Student: The target is Evasin-1, from the tick Rhipicephalus sanguineus: EDDEDYGDLGGCPFLVAENKTGYPTIVACKQDCNGTTETAPNGTRCFSIGDEGLRRMTANLPYDCPLGQCSNGDCIPKETYEVCYRRNWRDKKN

The starting design is an antibody Fv: VH: QVQLVQSGAEVKKPGSSVKVSCKASGYTIHKYNISWVRQAPGQGLEYLGIIILRINYTNYNEKFKGRVTITADKSTSTAYMELSSLRSEDTAVYYCARGGGTTILNFNATDVWGQGTMVTVSS VL: DVVMTQSPLSLPVTLGQPASISCRSSQSLVNDDGYIFLYWFQQRPGQSPRRLIYEASNRDSGVPDRFSGSGSGTDFTLKISRVEAEDVGVYYCMQNVDIPPTFGQGTKLEIK

Predicted structure:
């Protein structure tokens, strides 16, 4: 039941946005770490907002985030939306 | 033209309520948020709250201790702010403003402010 | 809530001279990904506020290049390199690193 592995697969974790109850979803289907590119498995649920979108989100404010699926490193939008949050790291230190 | 047009000035007695309207035109109201900010005479800006129509979310500044209610009517493209239990220190110009959109793609949208509504609370 | 403190609160300036406004926050406005949640607004006499600067240093569309913002963490500055008559008004910093957003007290810029 614990989803800790989604954001931490491979060498560096994929960045995530969370739903209201804290369930994480990646915001990009590829990342560059240590000179290599890592991609999320095809079909992986994602928000098509990218790392740049996530970095600009105000903490704890709800956003209507576009949902998609990963395909060959790209988050392909599905024309549906879910509420997602950027949680403040400091609020989660415990 | 993107516009926010607010209702006219009001004079109220302490203890009563005021409801200020903010009519949006020139854009899709439910794709953006509407914030409310006030400015007492000679004072700075103070956040009251926000409504995000697309997800039926509201958030209020806790300073107002439940006296503020923000609503909207999509069919008339109008947002409302109601402040109850009015006090003399609530005398201010009340602004509505369109913030960034409710999706990440719109987070850099230009701030659009209403013209302001003067609310005077006096006995 | 994040407390925003501006100085000076009153700033008389001779036309053509530079002006500088300081804003300090009670906590960092930089998130874990390096975005800086610091904004500057201008309110000319009798008008609604207008956003000038986002992300501490980026000018909004239509803002003259004599305006510049700088800073990171908790300490920020808005500068006007050469004050013009149209710059008279009150300037506010604002943060929205977390809800609720909060504003500084304002700095009234006047031509002396």
């Amino acid at each position: 039941e614990d989803d800790e592995d989604y954001g931490d697969l491979g060498g560096c974790p994929f960045l995530v946005a969370e739903n209201k109850t804290g369930y994480p979803t990646i915001v990009a289907c590829k990342q560059d770490c240590n000179g290599t590119t890592e991609t999320a498995p095809n079909g992986t649920r994602c928000f098509s907002i990218g790392d740049e979108g996530l970095r600009r989100m105000t903490a704890n404010l709800p956003y209507d985030c576009p949902l998609g699926q990963c395909s060959n490193g790209d988050c392909i939008p599905k024309e549906t939306y879910e509420v997602c949050y950027r949680r403040n790291w400091r609020d989660k230190k415990n | 033209q993107v516009q926010l047009v607010q209702s006219g000035a009001e004079v109220k007695k302490p203890g009563s309520s005021v409801k200020v309207s903010c009519k949006a035109s020139g854009y899709t109201i439910h794709k953006y948020n509407i914030s409310w900010v006030r400015q007492a005479p000679g004072q700075g800006l103070e956040y009251l709250g926000i409504i995000i129509l697309r997800i039926n979310y509201t958030n209020y500044n806790e300073k107002f201790k439940g006296r503020v209610t923000i609503t909207a009517d999509k069919s008339t493209s109008t947002a409302y702010m109601e402040l109850s239990s009015l006090r003399s220190e609530d005398t201010a110009v009340y602004y509505c403003a369109r913030g960034g959109g409710t999706t990440i793609l719109n987070f850099n949208a230009t701030d659009v402010w209403g013209q302001g509504t003067m609310v005077t609370v006096s006995s | 809530d994040v407390v925003m403190t501006q100085s000076p609160l009153s700033l008389p300036v001779t036309l053509g001279q530079p002006a500088s406004i300081s804003c300090r926050s009670s906590q960092s406005l930089v998130n874990d990904d390096g975005y800086i949640f610091l904004y500057w607004f201008q309110q000319r006499p009798g008008q609604s506020p207008r956003r000038l600067i986002y992300e501490a240093s980026n000018r909004d569309s239509g803002v003259p290049d004599r305006f510049s913002g700088s800073g990171s963490g908790t300490d920020f500055t808005l500068k006007i390199s050469r004050v013009e008559a149209e710059d008279v008004g009150v300037y506010y910093c604002m943060q929205n690193v977390d809800i609720p957003p909060t504003f500084g007290q304002g700095t009234k810029l006047e031509i002396k």

How does it sit on the target?

Tutor: Every structure and outcome here comes from computed predictions, not from measurement. H: and L: mark the antibody's heavy and light chains, each numbered sequentially, and unprefixed residues are the target's.

In CDR-H2, H:Ile52, H:Ile55 and H:Tyr57 gather around Pro62, and H:Arg54 forms a salt bridge with Asp64. CDR-H3 reaches Tyr63 and Arg56. CDR-L1 covers helical Arg55, Arg56 and Trp89, with L:Asp33 pairing with Arg86, while CDR-L3 follows the loop from Thr58 to Leu61. This design is our reference.

Student: What happens with L:Y35D and L:N96S?

Tutor: The pair is predicted to impair binding. L:Tyr35 lies against Arg55 and Arg56, and the backbone of L:Asn96 hydrogen-bonds to Thr58. Aspartate might suit the arginines in charge, but it gives up a broad ring. The mutant has no reliable pose, and either edit could be responsible.

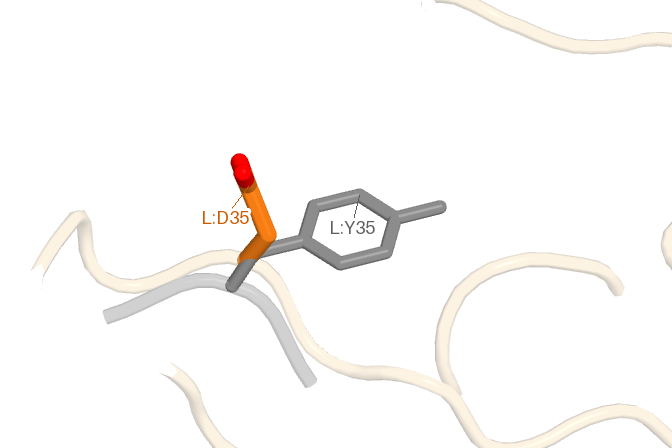
L:Y35D, with the old binder laid onto the new pose and no target residue near enough to draw; close-ups show old side chains gray, new ones orange and target residues blue. In every panel, a dashed line is a polar contact in that particular model; some don't hold up in repeat predictions, and the text doesn't count them.

Student: And L:N96S alone?

Tutor: It is predicted to be deleterious, with no dependable pose. Serine could in principle keep the backbone bond to Thr58, so the asparagine side chain may help shape this part of CDR-L3.

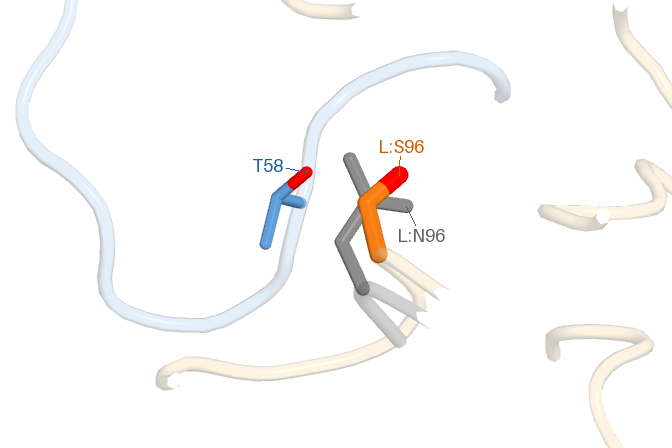
L:N96S beside target Thr58.

Student: What about H:H30N, H:N33K and H:T102D?

Tutor: Together they are predicted to be neutral, so the reference stays. H:30 makes no steady contact either way. H:Lys33 gains a contact with Tyr63, while H:Asp102 loses the threonine's backbone bond to Asp64. The pose shifts, extending the reach of H:Ile104 but parting H:Phe107 from Arg56, so gains and losses may cancel.

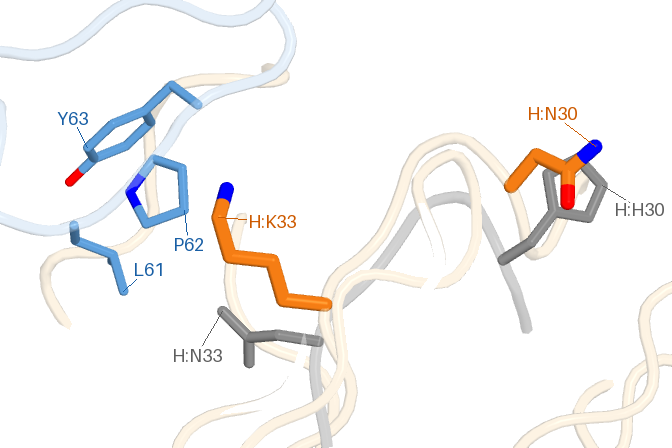
H:N33K and H:H30N with target Leu61, Pro62 and Tyr63.

Student: How do H:F107E and L:F37L fare?

Tutor: This mutant is expected to be a weaker binder. Both phenylalanines rest against Arg56, and L:Phe37 also meets Met57 and Thr58. Aromatic faces suit arginine's flat, charged end, so losing them is a plausible cost, though the new pose is uncertain and neither edit is isolated.

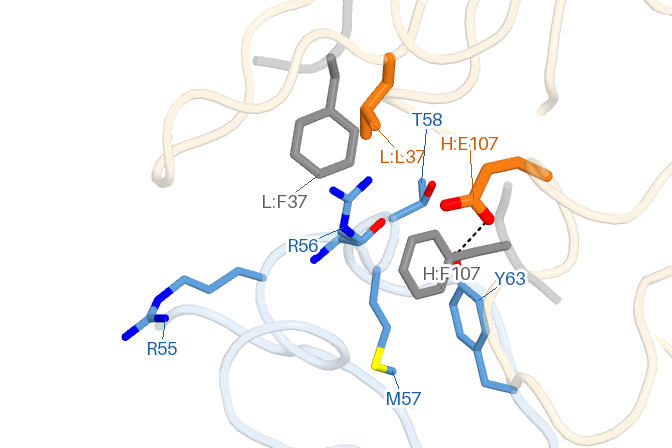
L:F37L and H:F107E with target Arg55, Arg56, Met57, Thr58 and Tyr63.

Student: And H:I104R, L:D32S and L:D98E?

Tutor: They are predicted to impair binding. In the reference, H:Ile104 sits among Ile49, Gly53, Met57 and Tyr63, L:Asp32 touches Trp89, and L:Asp98 meets Ala59 and hydrogen-bonds to Asn60. Arginine may fit that greasy patch poorly, or glutamate may overshoot Asn60, but there is no trustworthy pose to tell us.

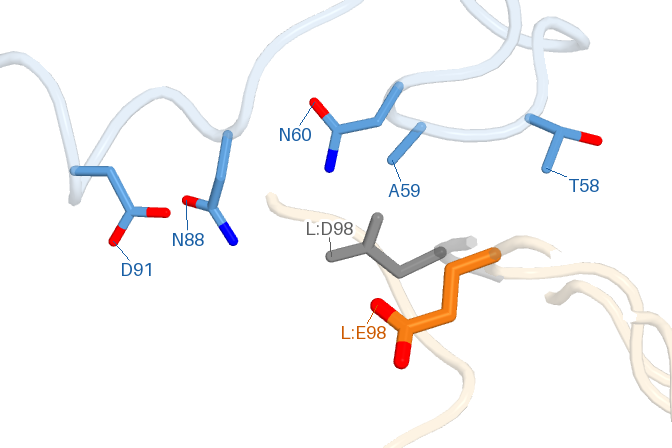
L:D98E with target Thr58, Ala59, Asn60, Asn88 and Asp91.

Student: What does L:N31A do?

Tutor: It is predicted to be deleterious. L:Asn31, in CDR-L1, hydrogen-bonds to the Arg55 backbone and touches Arg86. Alanine's methyl cannot make that bond, and the mutant cannot be placed with confidence, which suggests the amide is an anchor.

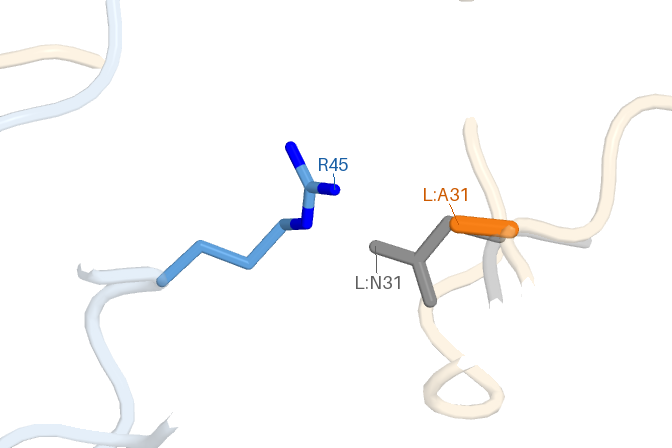
L:N31A with target Arg45, the old binder laid onto the new pose.

Student: What about H:K31R, L:V97F and L:D98Q?

Tutor: A weaker binder is expected. H:Lys31 has no steady contact, but L:Val97 bonds backbone to backbone with Ala59, beside the bond from L:Asp98 to Asn60. A bulky ring or a longer neighbour might disturb this close fit, though the pose is too uncertain to say.

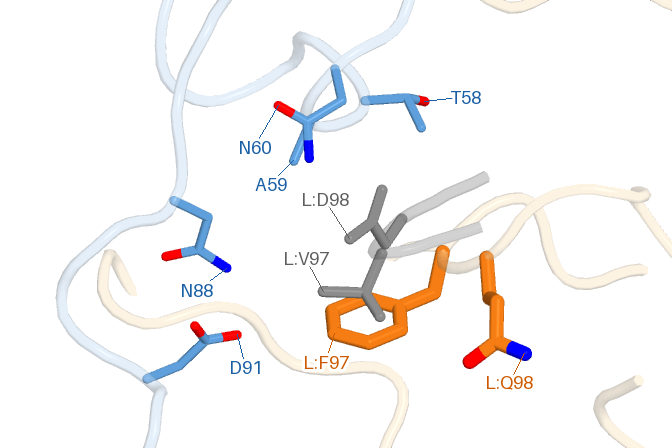
L:D98Q and L:V97F with target Thr58, Ala59, Asn60, Asn88 and Asp91.

Student: And H:T102H?

Tutor: It is predicted to be neutral and is not kept. H:Thr102 bonds to Asp64 through its backbone, so its side chain may matter little. That is tentative, because the mutant's pose is unresolved.

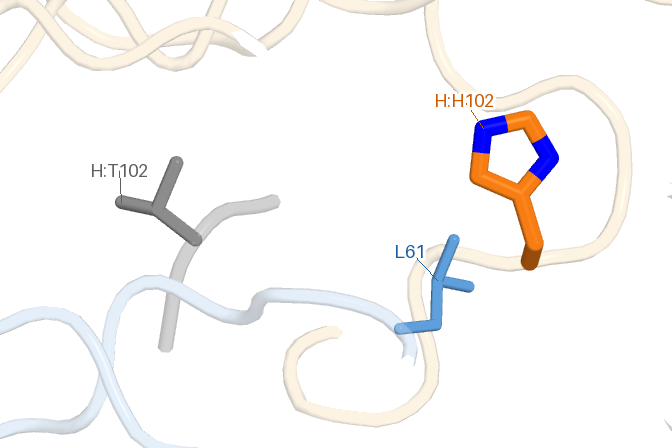
H:T102H with target Leu61, the old binder laid onto the new pose.

Student: What comes of H:Y57I with H:T103W?

Tutor: Predicted binding is about unchanged, and the reference stands. H:Thr103 only grazes Asp64 and Tyr81, whereas tryptophan spreads over Ile49 and Tyr63 through Pro66. H:Ile57 keeps Pro62 and adds Val83. However, the pose shifts and H:Ile55 leaves those same residues, so the new packing may merely replace old packing.

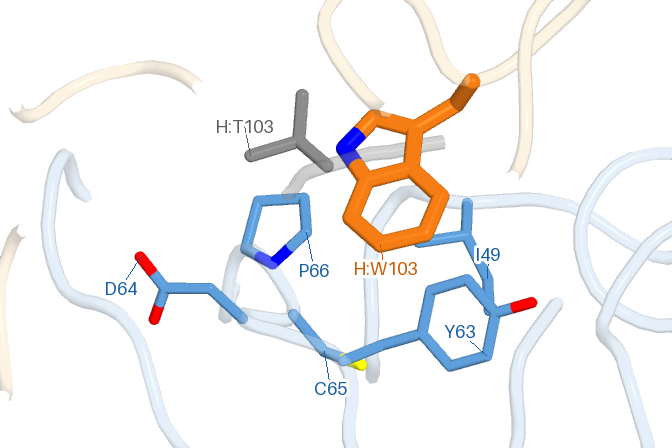
H:T103W with target Ile49, Tyr63, Asp64, Cys65 and Pro66, the old binder laid onto the new pose.

Student: And H:I104K?

Tutor: It is predicted to be neutral and is not carried forward. Lysine gives up the isoleucine's patch around Met57 and Tyr63, and L:Glu55 loses its salt bridge to Arg55. Meanwhile H:Ile50 gains Leu61, and H:Thr103 settles against Asp64 and Tyr81. The patch seems dispensable, so positive charge here is unlikely by itself to explain the mutant containing H:I104R.

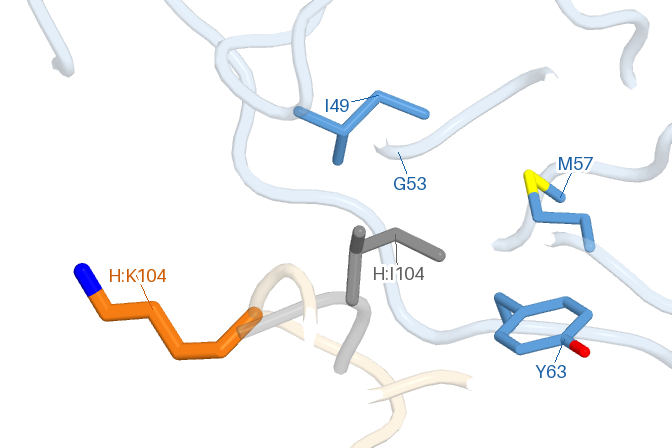
H:I104K with target Ile49, Gly53, Met57 and Tyr63.

Student: What about H:N33K, H:F107P and L:D32E?

Tutor: This combination is predicted to be deleterious, with no reliable pose. Beforehand, H:Asn33 has no steady contact, H:Phe107 lies on Arg56 and L:Asp32 on Trp89. Proline removes an aromatic face and constrains the CDR-H3 backbone, making it a suspect, though it is not isolated.

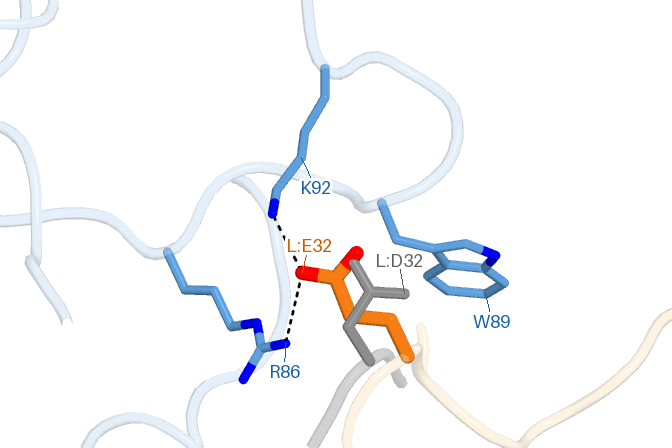
L:D32E with target Arg86, Trp89 and Lys92.

Student: And H:N33K, H:Y57V and L:D32E?

Tutor: These are predicted to improve binding, and the mutant becomes the reference. H:Lys33 is long enough to hydrogen-bond to the Pro62 backbone and touch Tyr63. H:Val57 keeps Pro62, and L:Glu32 keeps Trp89. The pose shifts, bringing H:Ile52 onto Tyr63 and Asp64 while H:Ile55 leaves Pro62 and Val83.

No single edit earns the credit. The previous mutant shares H:N33K and L:D32E, so the difference lies in having valine at H:57, avoiding proline at H:107, or both.

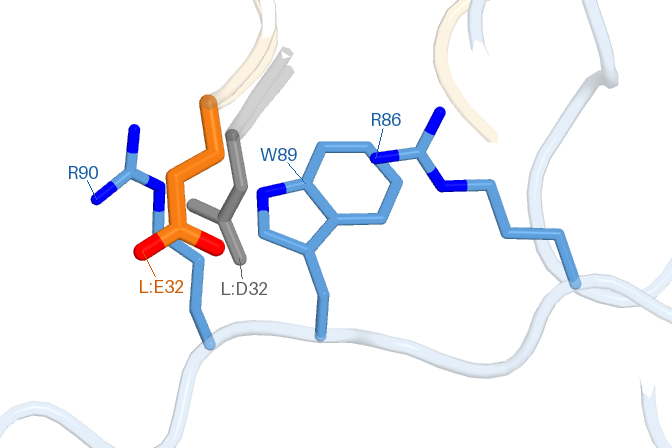
L:D32E with target Arg86, Trp89 and Arg90.

Student: What do H:G100A and L:L29V do on that background?

Tutor: They are predicted to be beneficial, and both join the reference. Neither position steadily touches the target before or after, so direct contacts do not explain it. They may adjust CDR-H3 and CDR-L1 from within. Elsewhere, H:Ile55 gains Tyr81 and Val83 and H:Arg54 lies against Asp64 again, while H:Lys33 loses Pro62 and Tyr63.

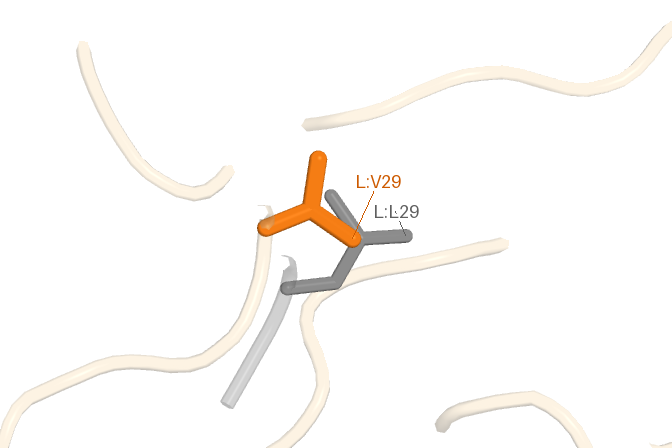
L:L29V, with no target residue near enough to draw.

Student: And L:E32Q?

Tutor: It is predicted to improve binding slightly, and is kept. In the current reference, L:Glu32 forms a salt bridge with Arg86, whereas glutamine lies against Trp89. A neutral amide may suit that ring better, with L:Asp33 there to pair with Arg86.

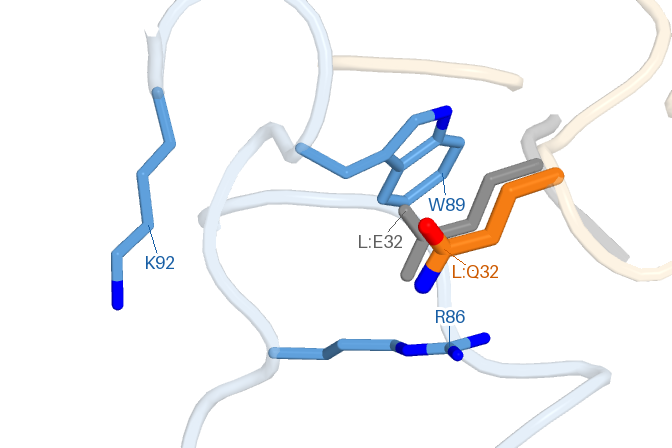
L:E32Q with target Arg86, Trp89 and Lys92.

Student: Which design comes out best overall?

Tutor: The one carrying H:N33K, H:Y57V, H:G100A, L:L29V and L:D32Q relative to the start: VH: QVQLVQSGAEVKKPGSSVKVSCKASGYTIHKYKISWVRQAPGQGLEYLGIIILRINVTNYNEKFKGRVTITADKSTSTAYMELSSLRSEDTAVYYCARGAGTTILNFNATDVWGQGTMVTVSS VL: DVVMTQSPLSLPVTLGQPASISCRSSQSVVNQDGYIFLYWFQQRPGQSPRRLIYEASNRDSGVPDRFSGSGSGTDFTLKISRVEAEDVGVYYCMQNVDIPPTFGQGTKLEIK

It is expected to be a far stronger binder than the starting design, with moderate confidence in its modelled interface.

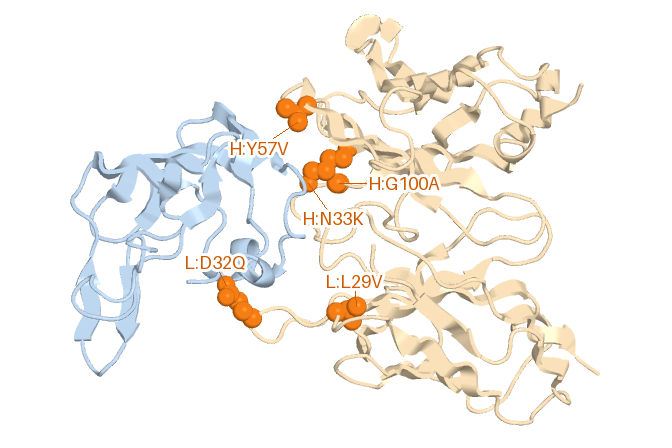
The whole final complex, with the target pale blue, the binder pale orange and side chains that differ from the start as orange spheres.

Student: So what does this target want from a binder?

Tutor: On the heavy chain, the predictions favor branched hydrophobic residues at H:52, H:55 and H:57 over the surface formed by Pro62, Tyr63, Tyr81 and Val83, with positive H:Lys33 and H:Arg54 both pairing with Asp64.

On the light chain, they favor aromatic L:Tyr35 and L:Phe37 against the helix bearing Arg55 and Arg56, acidic L:Asp33 and L:Glu55 for Arg86 and Arg56, and amides at L:31 and, more mildly, L:32 for the Arg55 backbone and Trp89. L:Asn96 through L:Ile99 should keep their hydrogen bonds along Thr58 to Asn60.

They disfavor shortening L:Asn31 or L:Asn96. Replacing L:Tyr35, L:Phe37 or H:Phe107, or enlarging L:Val97 or L:Asp98, also looks risky, though that evidence comes only from combined edits. H:102 to H:104 tolerate several changes, but extra bulk there brings no predicted gain.